# Minibinder variants against a Sphingomonadales endonuclease

The target was an endonuclease from Sphingomonadales.

Target sequence: MKTFIMIAASTCMIAVGASAADARARGGHFSVQGSGGRGLNVSRSINRQPGSVAATRSIQTNGGHGVTTTRGGSWSNGVYSGGATHTTNNGTTWGRSTSATANPNGGGSFNSTVTGPAGGHATVSGSTGQQ

Starting binder: GSDINIIALIIELLDKLSEGASSEEGKKEFLKELKKAEKAVESQSEEKRKQFKKWAKQFKKATKKA

In silico complex, binder last:
Amino acid sequence: MKTFIMIAASTCMIAVGASAADARARGGHFSVQGSGGRGLNVSRSINRQPGSVAATRSIQTNGGHGVTTTRGGSWSNGVYSGGATHTTNNGTTWGRSTSATANPNGGGSFNSTVTGPAGGHATVSGSTGQQ
Amino acid sequence: GSDINIIALIIELLDKLSEGASSEEGKKEFLKELKKAEKAVESQSEEKRKQFKKWAKQFKKATKKA
């Protein structure tokens, strides 16, 4: 469990900055295999279009444990809506749901609910700019 | 404009938080990314830096609740 999250988070975070000029779709797969038959496999795809993104990633161990993440977002004319859902092979689900707007007269706002796998949740919200 | 850029950064951080909420190690990685985002905002106006610090407190609180 720890290795999956750290590897996936670090790998994804390092590679994210390189995607600024990407075309519509990108995918990839890699695996790490260790002694004793332990290992993990990661697959991902991302589809970017003007004003939207859709992405899927799966992280699976050789022992059959895994997490699949789907995320999507759309934005246009200062309006965003989107979310992410993470699901284990056994059906445990967590994620976030977010909406945001930018006002034409300055400022903007966002509201998001983040839910953890044990059912804990938090709201992150705010606004910026002048009333 | 610039408000959309800040909101895009917030949305990226929300994705990282939701991904990391499943474990203590994931939450630690999220806090590292939050710190990187605070540093990235340092080149922005003082107003944006102050506003982001307020939001960073909410992010840190959310890692505890989620």
């Amino acid at each position: 469990m720890k290795t999956f999250i750290m590897i996936a988070a670090s790998t994804c975070m390092i590679a994210v900055g390189a995607s600024a000029a990407d075309a519509r779709a990108r995918g990839g797969h890699f695996s790490v295999q260790g002694s004793g038959g332990r290992g993990l496999n990661v697959s991902r795809s991302i589809n970017r279009q003007p004003g939207s993104v859709a992405a899927t990633r799966s992280i699976q161990t050789n022992g059959g444990h895994g997490v699949t993440t789907t995320r999507g977002g759309s934005w246009s004319n200062g309006v965003y809506s989107g979310g992410a859902t993470h699901t284990t092979n056994n059906g445990t689900t967590w994620g976030r749901s977010t909406s945001a707007t930018a006002n034409p007269n300055g400022g903007g706002s966002f509201n998001s609910t983040v839910t953890g796998p044990a059912g804990g949740h938090a709201t992150v919200s705010g606004s910026t700019g002048q009333q | 404009g610039s408000d959309i850029n800040i909101i895009a950064l917030i949305i990226e951080l929300l994705d990282k938080l939701s991904e990391g909420a499943s474990s203590e190690e994931g939450k630690k990685e999220f806090l590292k990314e939050l710190k990187k985002a605070e540093k990235a905002v340092e080149s922005q106006s003082e107003e944006k830096r102050k506003q982001f610090k307020k939001w960073a407190k909410q992010f840190k609180k959310a890692t505890k609740k989620a």

Nothing was tested in the laboratory; all structures and effects on binding are a model's predictions.

## The polar contacts of helix 1 and the C-terminus

D15Q+S18T ranked lower than the starting binder, which served as the parent. In the parent's helix 1, D15 formed a salt bridge with target R96, while S18 hydrogen-bonded to target H86, made a backbone hydrogen bond with target W94 and lay against target G95 and R96. The variant could not be placed reliably. Glutamine lacks the charge and threonine adds a methyl branch, so either swap may have disturbed this polar cluster.

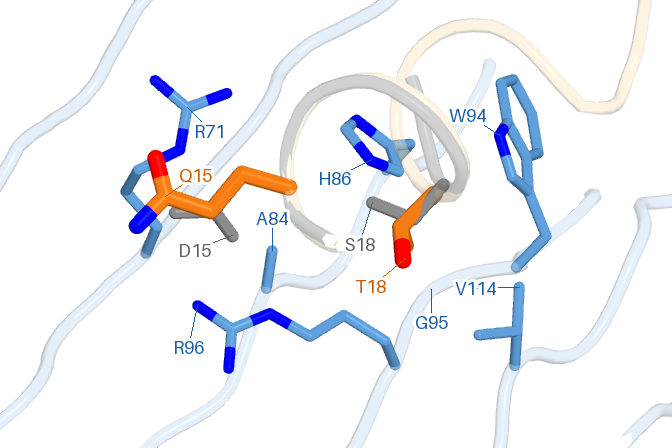
D15Q+S18T laid onto the parent's pose, with old side chains in gray, new ones in orange and target residues, including H86, W94 and R96, in blue. Throughout, dashed lines are the polar contacts of just the one model drawn; a bond that most other predictions lack is treated as absent in the text.

A66N brought a large predicted loss. The binder's last residue, in the loop after helix 3, had only grazed target V114, G116, G120 and H121, and with asparagine the model settled on no clear arrangement. A polar amide may be costly to strip of water beside a valine and glycines.

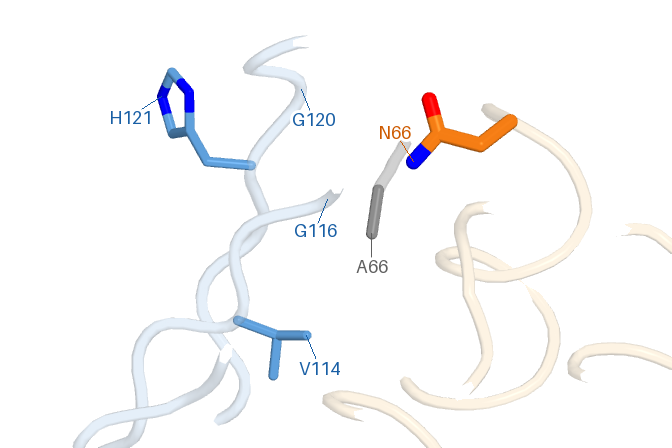
A66N laid onto the parent's pose, beside target V114, G116, G120 and H121.

By the model, E19R+E33D was much less likely to bind. Binder E19 had formed salt bridges with target R57 and R71 and rested against target H86, whereas E33, in helix 2, had no consistent partner. The new complex was uncertain. Repulsion between R19 and the target's arginines is the likelier cause, although the swaps were not separated.

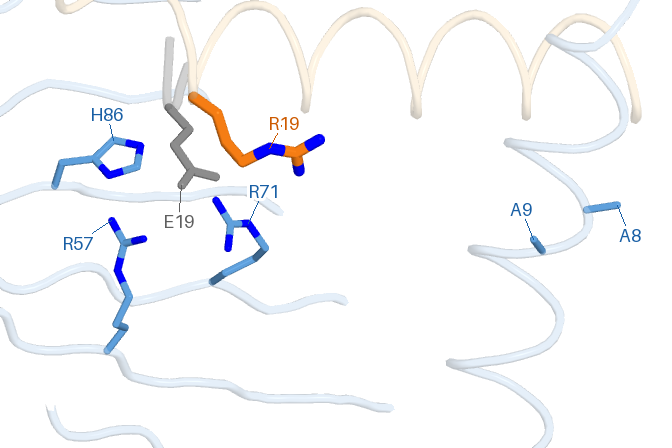
E19R with target R57, R71 and H86.

S18L ranked far below the parent and yielded no dependable pose. Leucine cannot replace the serine's hydrogen bond to target H86, and it needs more room against target G95 and R96. Together with the threonine design, this suggested a tight site suited to a small hydroxyl side chain.

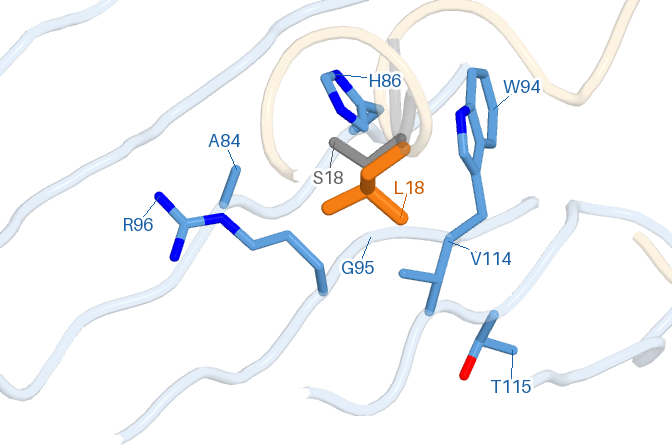
S18L laid onto the parent's pose, among target H86, W94, G95 and R96.

A66L gave a large predicted gain and became the parent. Where alanine had made only glancing contact, leucine nestled against target V114, T115, G116 and H121. The longer nonpolar side chain probably covered strand surface left open by the glycine, anchoring the binder's C-terminus without burying a polar group as asparagine would.

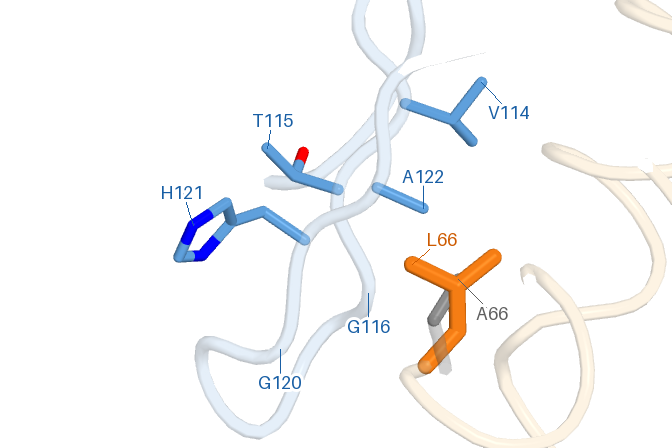
A66L with target V114, T115, G116 and H121.

## The central strands and their flanks

With L14F+F59H, the model predicted a large loss. Binder L14, midway along helix 1, had sat against target T98, S112 and V124, and F59 in helix 3 had met the same valine. No trustworthy placement emerged for the variant. The ring at 14 may have crowded the strands, or the more polar histidine may have weakened the shared hydrophobic patch.

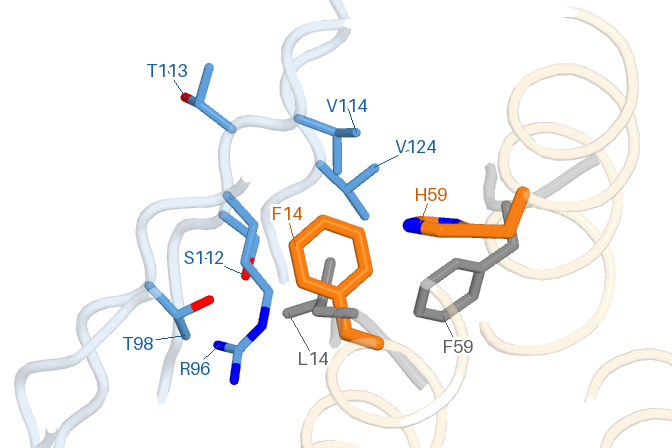
L14F+F59H with target T98, S112, V114 and V124.

L14A+L66F ranked much lower. Binder A14 scarcely reached the strands beneath it, while F66 kept the leucine's partners and added target G120. Binder I7 and D15 gained packing against target F110 and R96, respectively, but helix 3 lost contacts with target A122 and T128 and the hydrogen bond from its Q58 to the backbone of target S125. A cavity at 14 is a plausible cause, though F66 may have contributed.

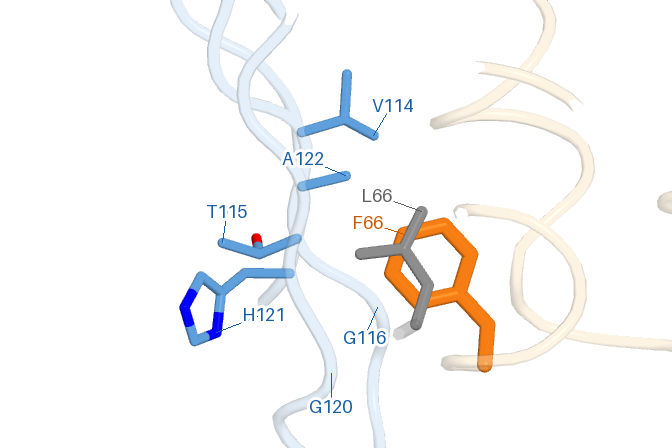
L66F with target V114, T115, G116, G120 and H121.

S22V+A62D made binding far less likely in the model. Binder S22, at the end of helix 1, had leaned on target W94, and A62 in helix 3 had brushed target A122 and V124. The variant's position was unresolved. Aspartate may have brought an unpaired charge to a nonpolar patch, or valine may have fitted poorly beside the tryptophan.

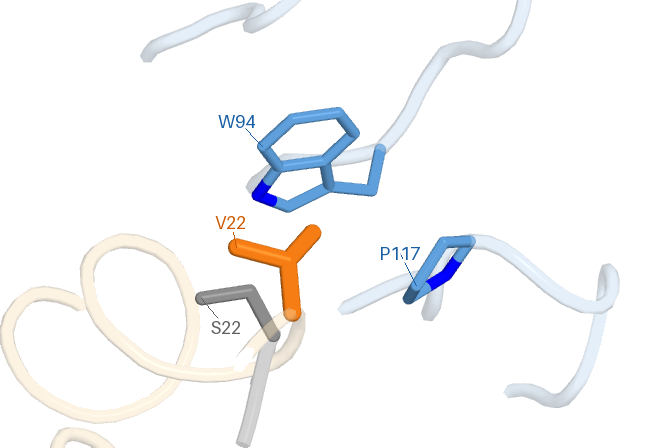
S22V with target W94 and P117.

For L66W, the predicted loss was large. The leucine's fit against target V114, T115, G116 and H121 gave way to a complex that the model could not define. The indole was probably too bulky, implying that this site preferred a nonpolar side chain of moderate size.

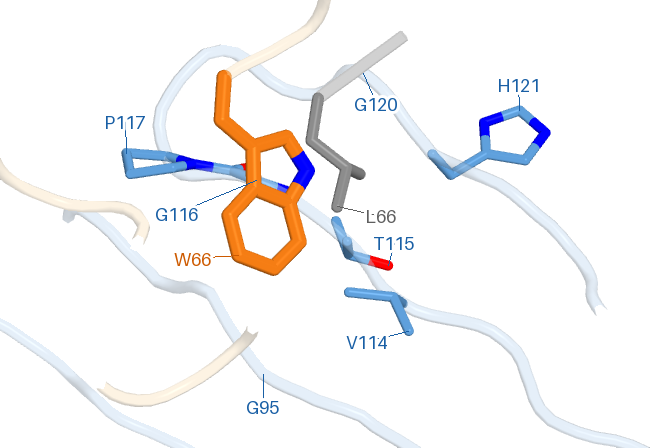
L66W with target V114, G116, P117 and H121.

I11L+L14I ranked below the parent. In helix 1, residue 11 left target Y80 and only skimmed target T98, while residue 14 kept target S112 but exchanged T98 and V124 for R96 and F110. Binder S18 also lost target G95, and binder E19 its salt bridge to target R57. Because both swaps preserved size and hydrophobicity, side-chain branching appeared to matter at one or both positions.

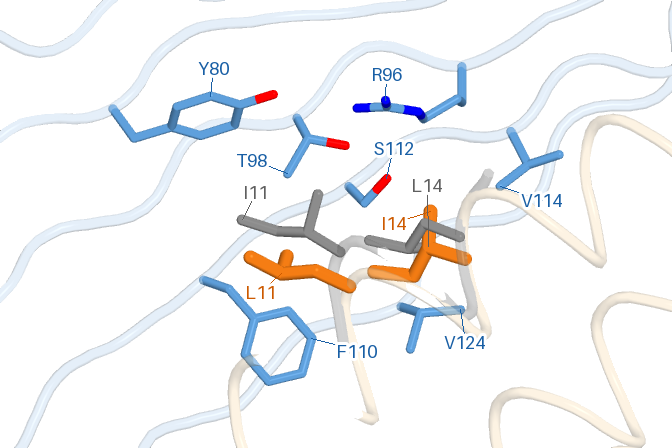
I11L+L14I with target Y80, R96, T98, F110, S112 and V124.

S22G+W55I was more likely to bind, by the model, and became the parent, with A66L retained. Binder G22 made only faint contact with target W94 and P117. In helix 3, W55 had spanned target F110, G126, S127 and T128; isoleucine kept only F110, and binder I6 now reached target T128. Removing the large ring may have let helix 1 settle there, but neither swap could be credited alone.

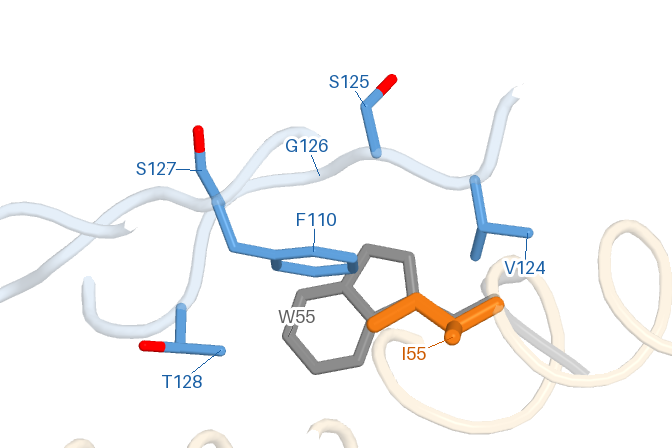
W55I with target F110, G126, S127 and T128.

I11M+A21W produced a large predicted loss. Binder residue 11 moved from target Y80 to T98 and F110. Late in helix 1, A21 had lightly touched target W94 and T115 through P117, whereas tryptophan pressed against G116 and P117. Binder S18, E19 and L66 lost their packing against target G95, H86 and G116, respectively. The tryptophan may have competed with L66, though leaving target Y80 could also explain the result.

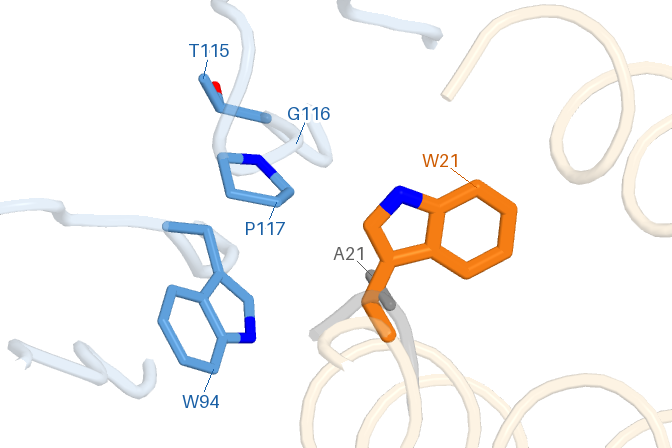
A21W with target W94, T115, G116 and P117.

A21K+K65Q fell far below the parent in rank. Both positions had been marginal contacts; now binder K21 lay against target W94 and P117, and Q65, in helix 3, against target A122. However, the binder shifted, losing the hydrogen bond from S18 to target H86, the salt bridge from E19 to target R57 and the contact of I7 with target G108. The added peripheral packing apparently did not compensate.

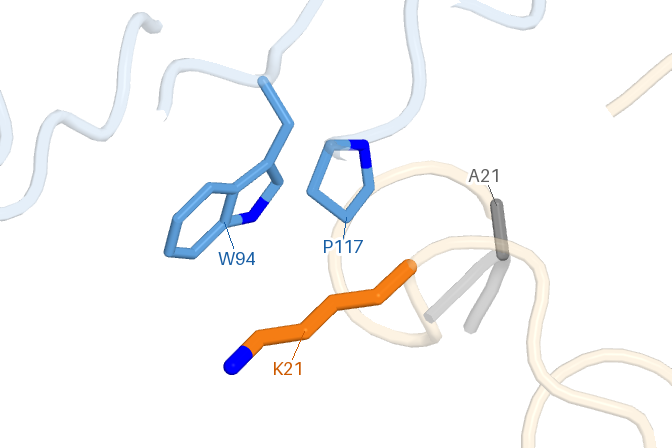
A21K beside target W94 and P117, with the parent laid onto the new pose.

## Helix 1 from its N-terminus to its middle

I10G left the ranking essentially unchanged and was not carried forward. Glycine nearly gave up the isoleucine's contact with target F110, but binder I7 and I11 moved onto that ring, with I7 also reaching target S127 and I11 leaving target Y80. These neighbors seemed able to cover for the missing side chain.

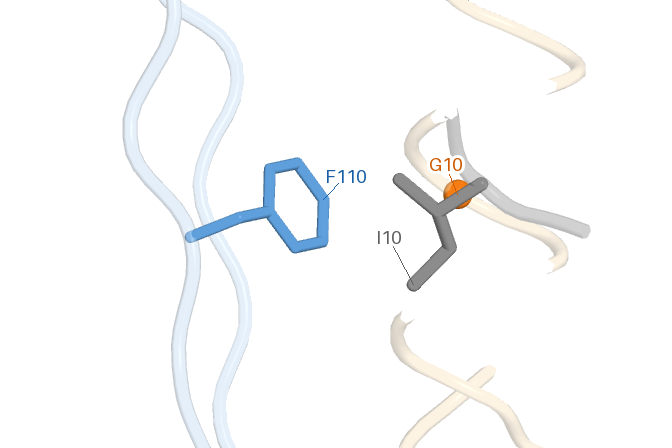
I10G with target F110.

I11Q was predicted to be much less likely to bind. Glutamine lost target Y80 and merely grazed target A8. Binder I7 came away from target G108, and binder E19 from target R57 and H86. A polar amide probably could not supply the nonpolar packing that seated this stretch of helix 1.

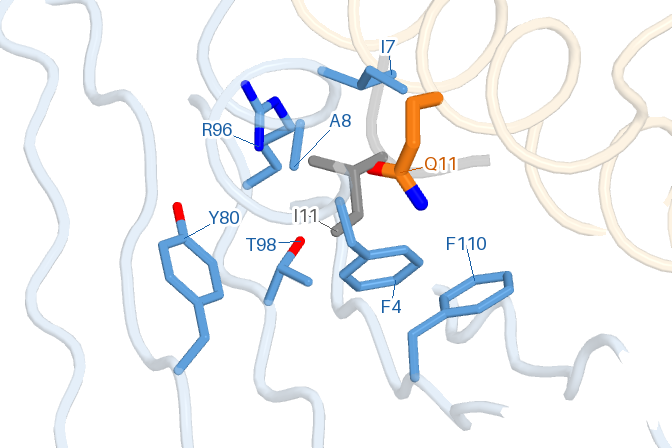
I11Q with target A8, Y80, T98 and F110.

I7R ranked far lower. The binder's isoleucine had rested on target G108, whereas arginine lay against target T128, which binder I6 no longer contacted. Binder I11 also lost target Y80, although binder Q51 gained a hydrogen bond to the backbone of target S127. The long, charged side chain may have displaced nonpolar contacts worth more than that bond.

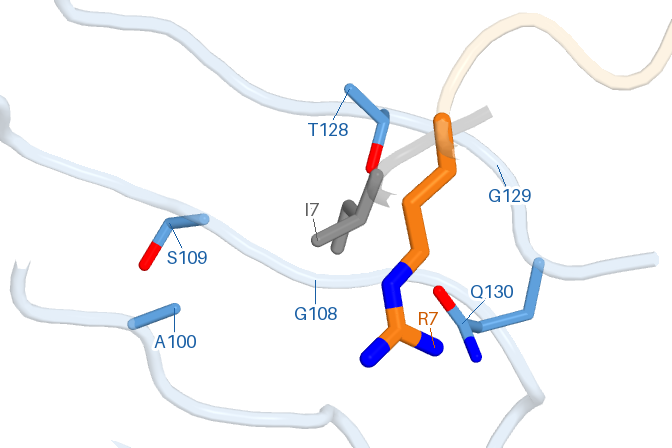
I7R with target A100, G108 and T128.

D3E+I10G came out about level with the parent, which was kept. Binder residue 3, at the start of helix 1, had no stable target partner as either acid. The pose shifted and, as with I10G alone, binder I7 and I11 took over target F110 while I7 also met target S127, consistent with the same compensation.

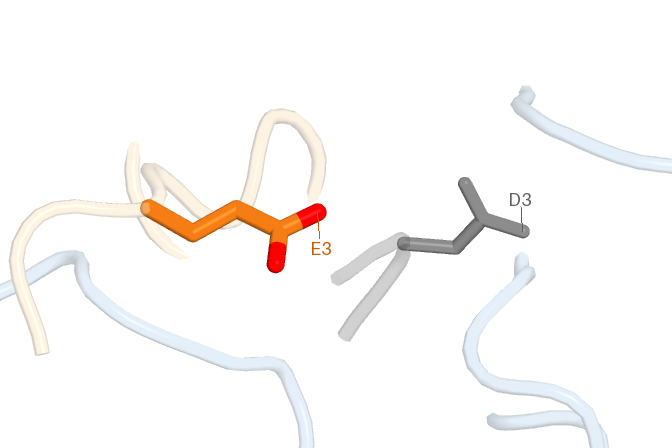
D3E with the parent laid onto the new pose and no target residue near enough to draw.

I6A+L14Y led to a large predicted loss. Binder I6 had contacted target T128, and L14 had fitted against target T98, S112 and V124; the variant had no well-defined pose. As with phenylalanine, a ring at 14 may have been too large, but shortening I6 could also have contributed.

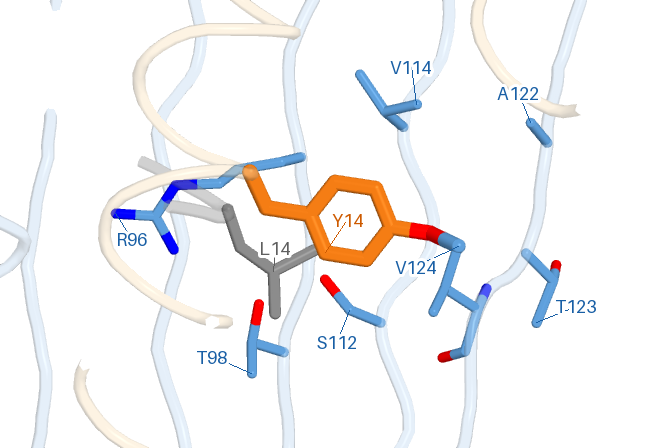
L14Y with target R96, T98, S112 and V124.

## The interface as a whole

The best design was S22G+W55I+A66L, which ranked far above the starting binder and had a confidently predicted interface.

Final sequence: GSDINIIALIIELLDKLSEGAGSEEGKKEFLKELKKAEKAVESQSEEKRKQFKKIAKQFKKATKKL

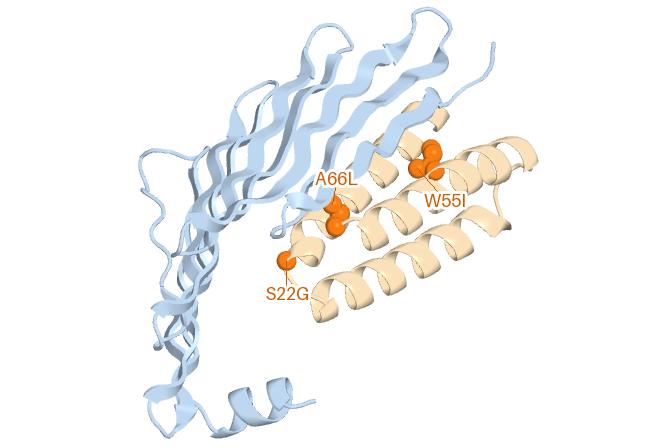
The whole final complex, with the target in pale blue, the binder in pale orange and the side chains changed by S22G+W55I+A66L as orange spheres.

The predictions favored medium-sized aliphatic side chains against the target's strands. Leucine at binder position 66, beside target V114 and G116, was the only gain traced to a single swap. Isoleucine suited positions 7 and 11, near target G108 and Y80. Every design replacing binder L14 ranked lower, although each carried a second swap. In the best design, binder L17 and F59 added nonpolar contacts with target V114 and V124, and binder Q58 hydrogen-bonded to the backbone of target S125. Binder G22 and I55 were favored as a pair, while positions 3 and 10 tolerated the swaps tried.

On the polar side, the model favored a small serine at binder position 18 for target H86 and, on evidence from paired swaps, acids at 15 and 19 facing target R96 and R57. It disfavored asparagine or tryptophan at 66, leucine at 18, arginine at 7 and glutamine at 11. Less directly, the predictions argued against a positive charge at 19, aromatic rings at 14, large side chains at 21 and an acid at 62.